User: The target is a TetR-like transcription regulator from Paracholeplasma.

Target sequence: MIQTKDKIIEVVVNHIKDGSNLSELSLNQIAKEANIGKSTVYEYFKSKDEMISNTYLYLLQTYEGILLTDLIEGDFNEQMRFQLSLILKVMRDAKQLMDAIMNQSIKEVPFLSRVHEERIKVIQSNMTDRFNRIFEKGILDNQILVPRKEHKYVVQALISGLILQQANNDMKMNDEEALEFTLEQLKKILN

Starting minibinder: SDEQKEVIKSFLEFMLSLAEKYGLLSKDEVKDIYEELKKFIDEVDDEEDVFDIYFKGVKLAAKLIKDKDGDPSKVEVFGFFMSIFGIFLFFFS

In silico complex, binder last:
């Protein structure tokens, strides 16, 4: 069930993506656009600063949910392609939001709290576990060899470089082509 | 390992080039900060977790950018997103 709090935050995120200045957003306007009474918004957020802090935490929760979508049934190729597509989706959304925010004047707000930092570390650990699971399947199914030490950092650089470039629209291919190209290069390194 | 440290350095260099693009740093300031980040990375214990090293690097970069009169609010937003990007870059342990 989508919570009323999350509906309010989604209005904030959409304003950011449209280029609206966070410092100029009003709780009244946000309430109106969410079809929620002004007093209800104040019940969820005591201030605009609290609402913005919760917006960044919501982004982490949303990205975690996407990144850890249950793997589809399939072989190494299908599971890795699926996971890379989730990463591309998150990186593109995050890059878009970063660009939008960095192009505006931002008032001082506590942004990185201990809760945000701890959540980022948990997500990273879960991503490590997710990739290890996919690689182990590929090894057990004889689709890839056990990675040598030097190949691990090349694979890391490959995935990060290609997916980030695609998210930034720097490659001359559509998303499906970019994911297939990345997977093909990854398998060449690991075979 | 030394190879993983080089990957971290390369991404931190990319991060600083983005900071320059957003107006947080001049080209000369990127150079100065990158030299300090390289020293930090080279001095870190080889047994420390790769993402923790990267995350500390982002925090050090943010501090150094603020010391160069970078907008504190923009620097924190920038650091938040750079930390997110690191999630995908450091998945071997």
């Amino acid at each position: 069930m989508i919570q009323t709090k999350d509906k309010i935050i989604e209005v904030v995120v959409n304003h950011i993506k449209d280029g609206s200045n966070l410092s100029e957003l009003s709780l009244n306007q946000i309430a109106k656009e969410a079809n929620i009474g002004k007093s209800t918004v104040y019940e969820y957020f005591k201030s605009k600063d609290e609402m913005i802090s919760n917006t960044y935490l919501y982004l982490l929760q949303t990205y975690e949910g996407i990144l850890l979508t249950d793997l589809i049934e399939g072989d190494f190729n299908e599971q890795m392609r699926f996971q890379l597509s989730l990463i591309l989706k998150v990186m593109r959304d995050a890059k878009q939001l970063m660009d939008a925010i960095m192009n505006q004047s931002i008032k001082e707000v506590p942004f990185l709290s201990r809760v945000h930092e701890e959540r980022i570390k948990v997500i990273q650990s879960n991503m490590t576990d997710r990739f290890n699971r996919i690689f182990e399947k590929g090894i057990l199914d004889n689709q890839i060899l056990v990675p040598r030490k030097e190949h691990k950092y090349v694979v890391q650089a490959l995935i990060s470089g290609l997916i980030l470039q695609q998210a930034n629209n720097d490659m001359k291919m559509n998303d499906e082509e970019a994911l297939e190209f990345t997977l093909e290069q990854l398998k060449k390194i690991l075979n | 390992s030394d190879e993983q440290k080089e990957v971290i350095k390369s991404f931190l260099e990319f991060m600083l080039s983005l900071a320059e693009k957003y107006g947080l740093l001049s080209k000369d300031e990127v150079k100065d900060i990158y030299e300090e980040l390289k020293k930090f990375i080279d001095e870190v214990d080889d047994e420390e977790d790769v993402f923790d090293i990267y995350f500390k690097g982002v925090k050090l970069a943010a501090k150094l950018i603020k010391d160069k009169d970078g907008d504190p609010s923009k620097v924190e937003v920038f650091g938040f997103f750079m930390s997110i990007f690191g999630i995908f870059l450091f998945f071997f342990s």

Model: All structures and binding outcomes here are computed, not measured.

User: Assume F81Y and F88A are introduced into the binder. Is binding predicted to drop?

Model: No, it's predicted to stay about level. In helix 4, Y81 keeps the target's A94, L97 and M98 but loses I101. A88 gives up the target's L67, I87 and V90, keeping M91, so a large ring seems dispensable there.

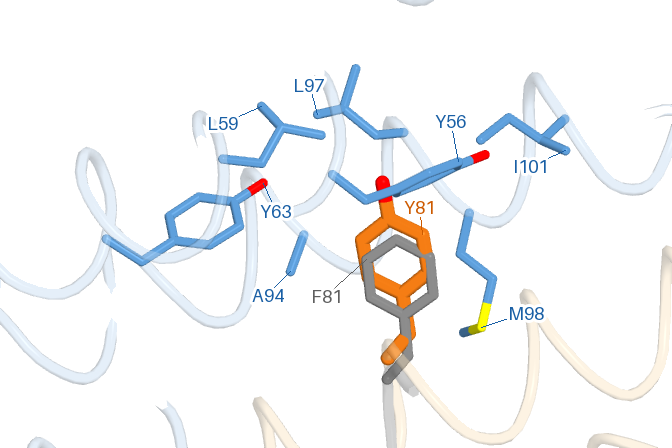
F81Y near target A94, L97 and M98, with the old side chain gray, the new orange and target residues blue. These views use one predicted model apiece and draw its polar contacts as dashes; the text goes by what most predictions agree on, which may be fewer bonds.

User: Do E76D and F80M make this a weaker binder?

Model: No, predicted binding is essentially unchanged. In helix 4, D76 settles against the target's F111. M80 keeps the target's Y56 and trades L60, L112 and I120 for I101, perhaps coping because it remains hydrophobic.

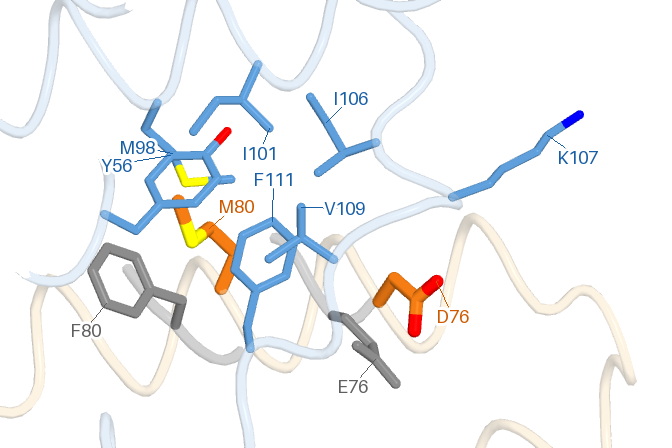
E76D and F80M with target Y56, I101 and F111.

User: How does binding shift, if at all, with F85V?

Model: Predicted binding falls sharply. From helix 4, F85 spans the target's M91, A94, K95 and M98, while valine reaches only M91. It is probably too short, and its branching suits helices poorly.

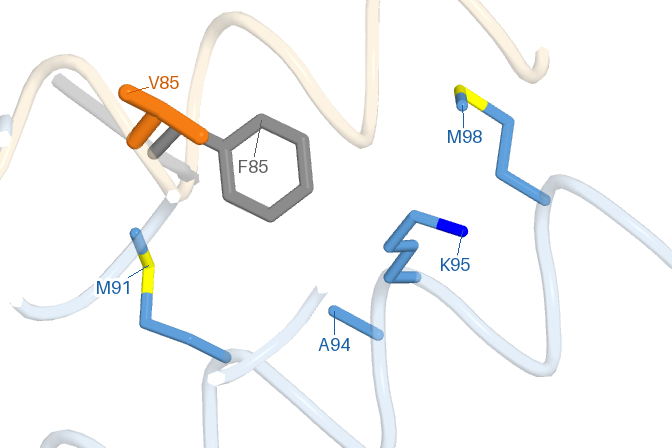
F85V beside target M91, A94, K95 and M98.

User: Tell me whether F80P affects binding.

Model: It seems to: predicted binding weakens greatly. The ring's contacts with the target's Y56, L60, L112 and I120 give way to a complex that cannot be reliably placed. Proline lacks a backbone NH and likely disrupts helix 4.

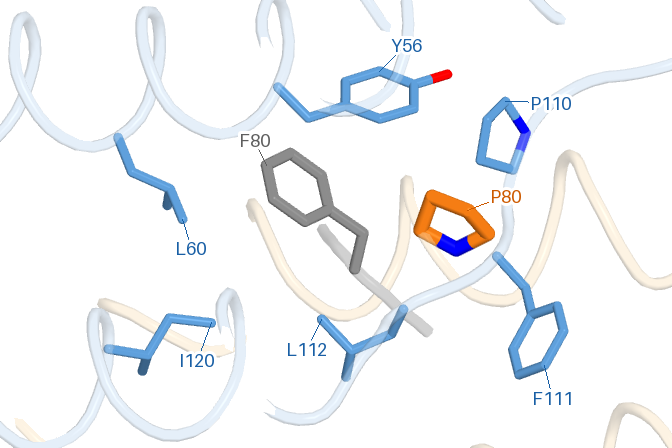
F80P with target Y56, L60, L112 and I120.

User: Assume F90L is introduced. Is binding predicted to drop?

Model: No, it's predicted to hold. This loop residue exchanges a backbone hydrogen bond to the target's Q124 for packing against M127 and F131. The binder's L89 takes over bonding to Q124, possibly compensating.

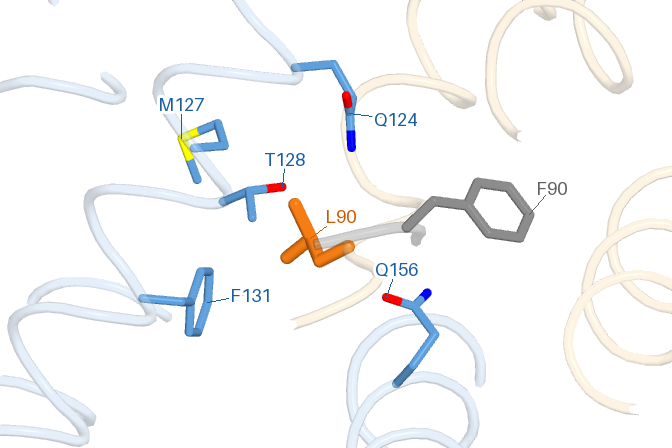
F90L near target Q124, M127 and F131.

User: Does F14R make this a weaker binder?

Model: No, a stronger one in the predictions, and it becomes the running best. In helix 1, F14 rests on the target's L164, whereas arginine finds no stable partner. The binder's F91 gains backbone hydrogen bonds to the target's T128 and Q156, so the benefit may be indirect.

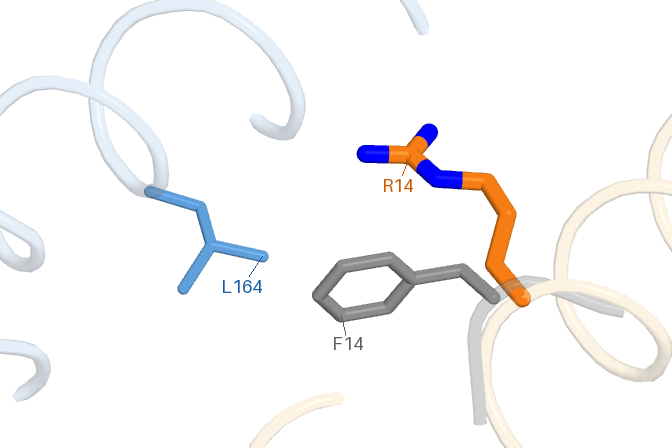
F14R beside target L164.

User: Can you tell me how binding shifts with S73T and I87F?

Model: Predicted binding shifts downward from the running best. In helix 4, T73 replaces hydrogen bonds to the target's E108 and V109 backbone with one to K107. F87 gains the target's L67 but loses M127. Either change could be responsible.

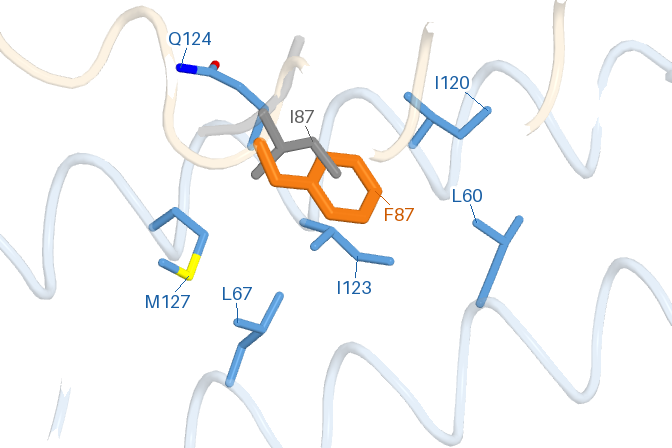
I87F among target L67, I120, I123, Q124 and M127.

User: Tell me whether P72I affects binding.

Model: It seems to: predicted binding weakens. Neither residue holds a steady target contact, but the binder's neighboring S73 and K74 lose hydrogen bonds to the target backbone. Proline may help shape the start of helix 4.

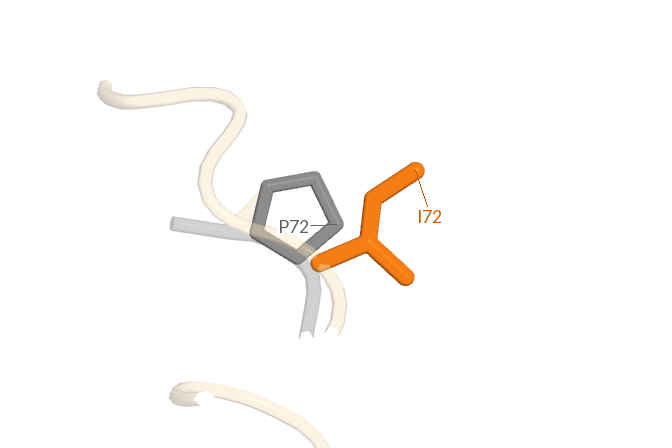
P72I, with the old binder laid onto the new pose and no target residue close enough to draw.

User: Assume E76D is introduced alone. Is binding predicted to drop?

Model: Yes, it is. Glutamate grazes the target's L112 and aspartate grazes F111, which explains little. The binder's S73 again loses its hydrogen bonds to the target backbone. Aspartate's earlier tolerance comes alongside F80M and without R14, so context may matter.

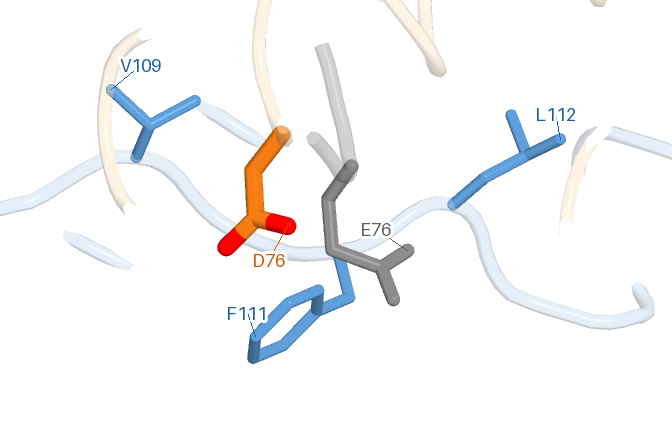
E76D near target V109, F111 and L112.

User: Do Q4K, F88V and L89F make this a weaker binder?

Model: No, a stronger one by prediction, and all three join the running best. K4 in helix 1 stays against the target's Y153. In helix 4, V88 retains the target's L67, I87 and M91, losing V90. F89 swaps a backbone hydrogen bond to the target's Q156 for packing on M91, I159, S160 and I163. A ring plausibly suits that largely hydrophobic patch, though no change is isolated.

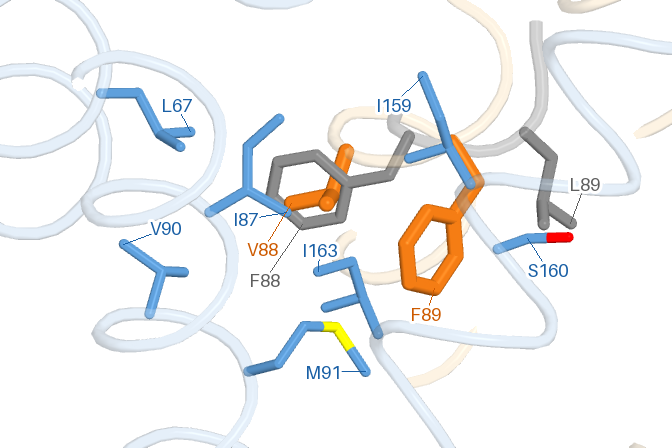
F88V and L89F with target L67, I87, M91, I159 and I163.

User: How does binding shift with F80Y, F81W and F90V?

Model: Predicted binding falls steeply. Y80 leaves the target's Y56, L60 and L112 for S113 and H116. W81 adds the target's Y56 and L59, while V90 keeps the backbone bond to Q124. Tryptophan may crowd out its neighbor, or tyrosine's hydroxyl may resist burial.

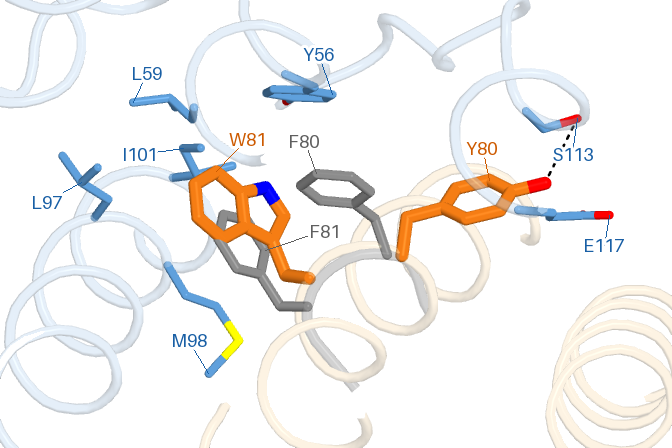
F80Y and F81W with target Y56, L59, M98 and S113.

User: Tell me whether E3L, E76A and V77A affect binding.

Model: They don't appear to in the predictions, so the running best stands. In helix 1, position 3 moves from the target's E150 to Y153. A76 meets the target's Y56 and V109, and A77 keeps I101 and M102, suggesting small side chains suffice here.

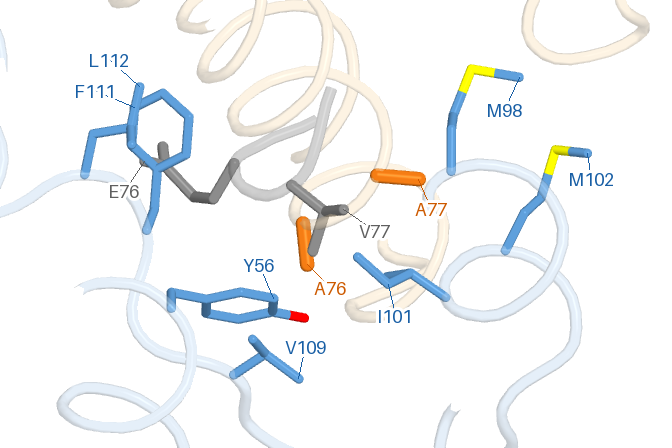
E76A and V77A near target Y56, I101, M102 and V109.

User: Assume Y22G and F85N are introduced. Is binding predicted to drop?

Model: Yes, heavily, and the binder shifts position. In helix 1, Y22 lies against the target's M98, D99 and M102 and hydrogen bonds to D99; glycine only brushes M102. Polar N85 keeps the target's M91 but loses M98. Both lost rings could matter.

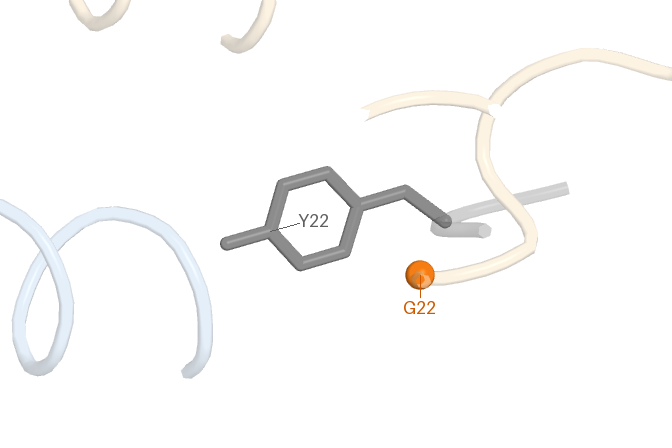
Y22G, with the old binder laid onto the new pose and no target residue near enough to draw.

User: Do L18F and S73Q make this a weaker binder?

Model: Yes, much weaker in the predictions. In helix 1, L18 skims the target's M98, while F18 meets G161 and L164. Q73 leaves the target's I106 and bonds to the backbone of I101, M102 and Q104. The added bulk may be what moves the binder, whose Y22 loses its bond to the target's D99.

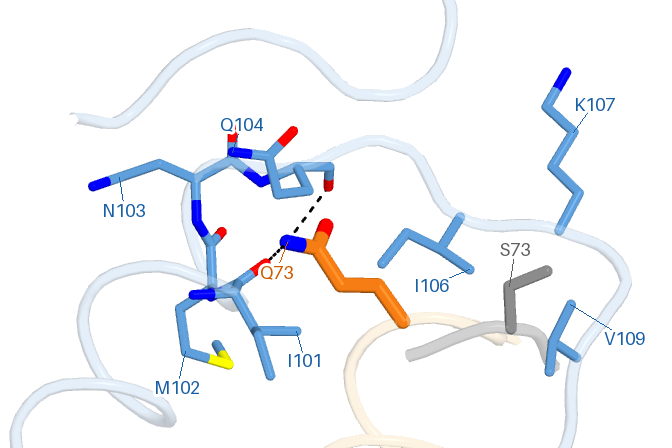
S73Q near target I101, M102, Q104 and I106.

User: How does binding shift with V7L and F78L?

Model: Predicted binding shifts upward, and both changes are kept. In helix 1, L7 adds the target's Q156 to Y153 and A157. In helix 4, L78 eases away from the target's M98 and M102. Longer reach at 7 or less bulk at 78 could explain the gain.

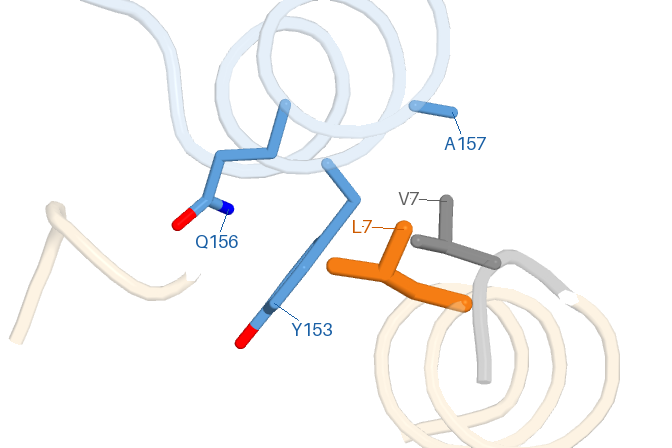
V7L beside target Y153, Q156 and A157.

User: Which design is best overall?

Model: This one, carrying Q4K, V7L, F14R, F78L, F88V and L89F, is predicted to bind far better than the start, with a confidently modelled interface: SDEKKELIKSFLERMLSLAEKYGLLSKDEVKDIYEELKKFIDEVDDEEDVFDIYFKGVKLAAKLIKDKDGDPSKVEVLGFFMSIFGIVFFFFS

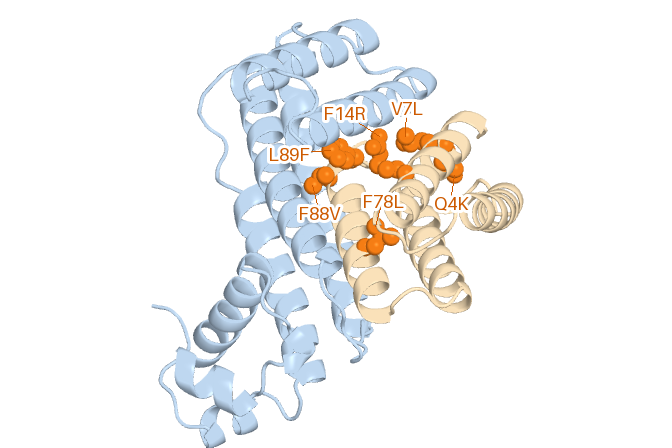
The final complex, with the target pale blue, the binder pale orange and changed side chains as orange spheres.

User: What does this target want from a binder?

Model: The predictions favor a hydrophobic helix 4: phenylalanine or methionine at 80 against the target's Y56, a ring at 81 by M98, and phenylalanine at 85 and 89 around M91, while 88 can be small. The binder's F91 and F92 cover the target's F135 and Q156. Along helix 1, the favored design places L7 on the target's Y153, has arginine at 14, and bonds Y22 to the target's D99.

They disfavor proline at binder position 80, valine at 85, isoleucine at 72 and aspartate alone at 76. Enlarging 18, 73 or 87, pairing Y80 with W81, or removing Y22 also looks risky, though that evidence comes only from combined changes.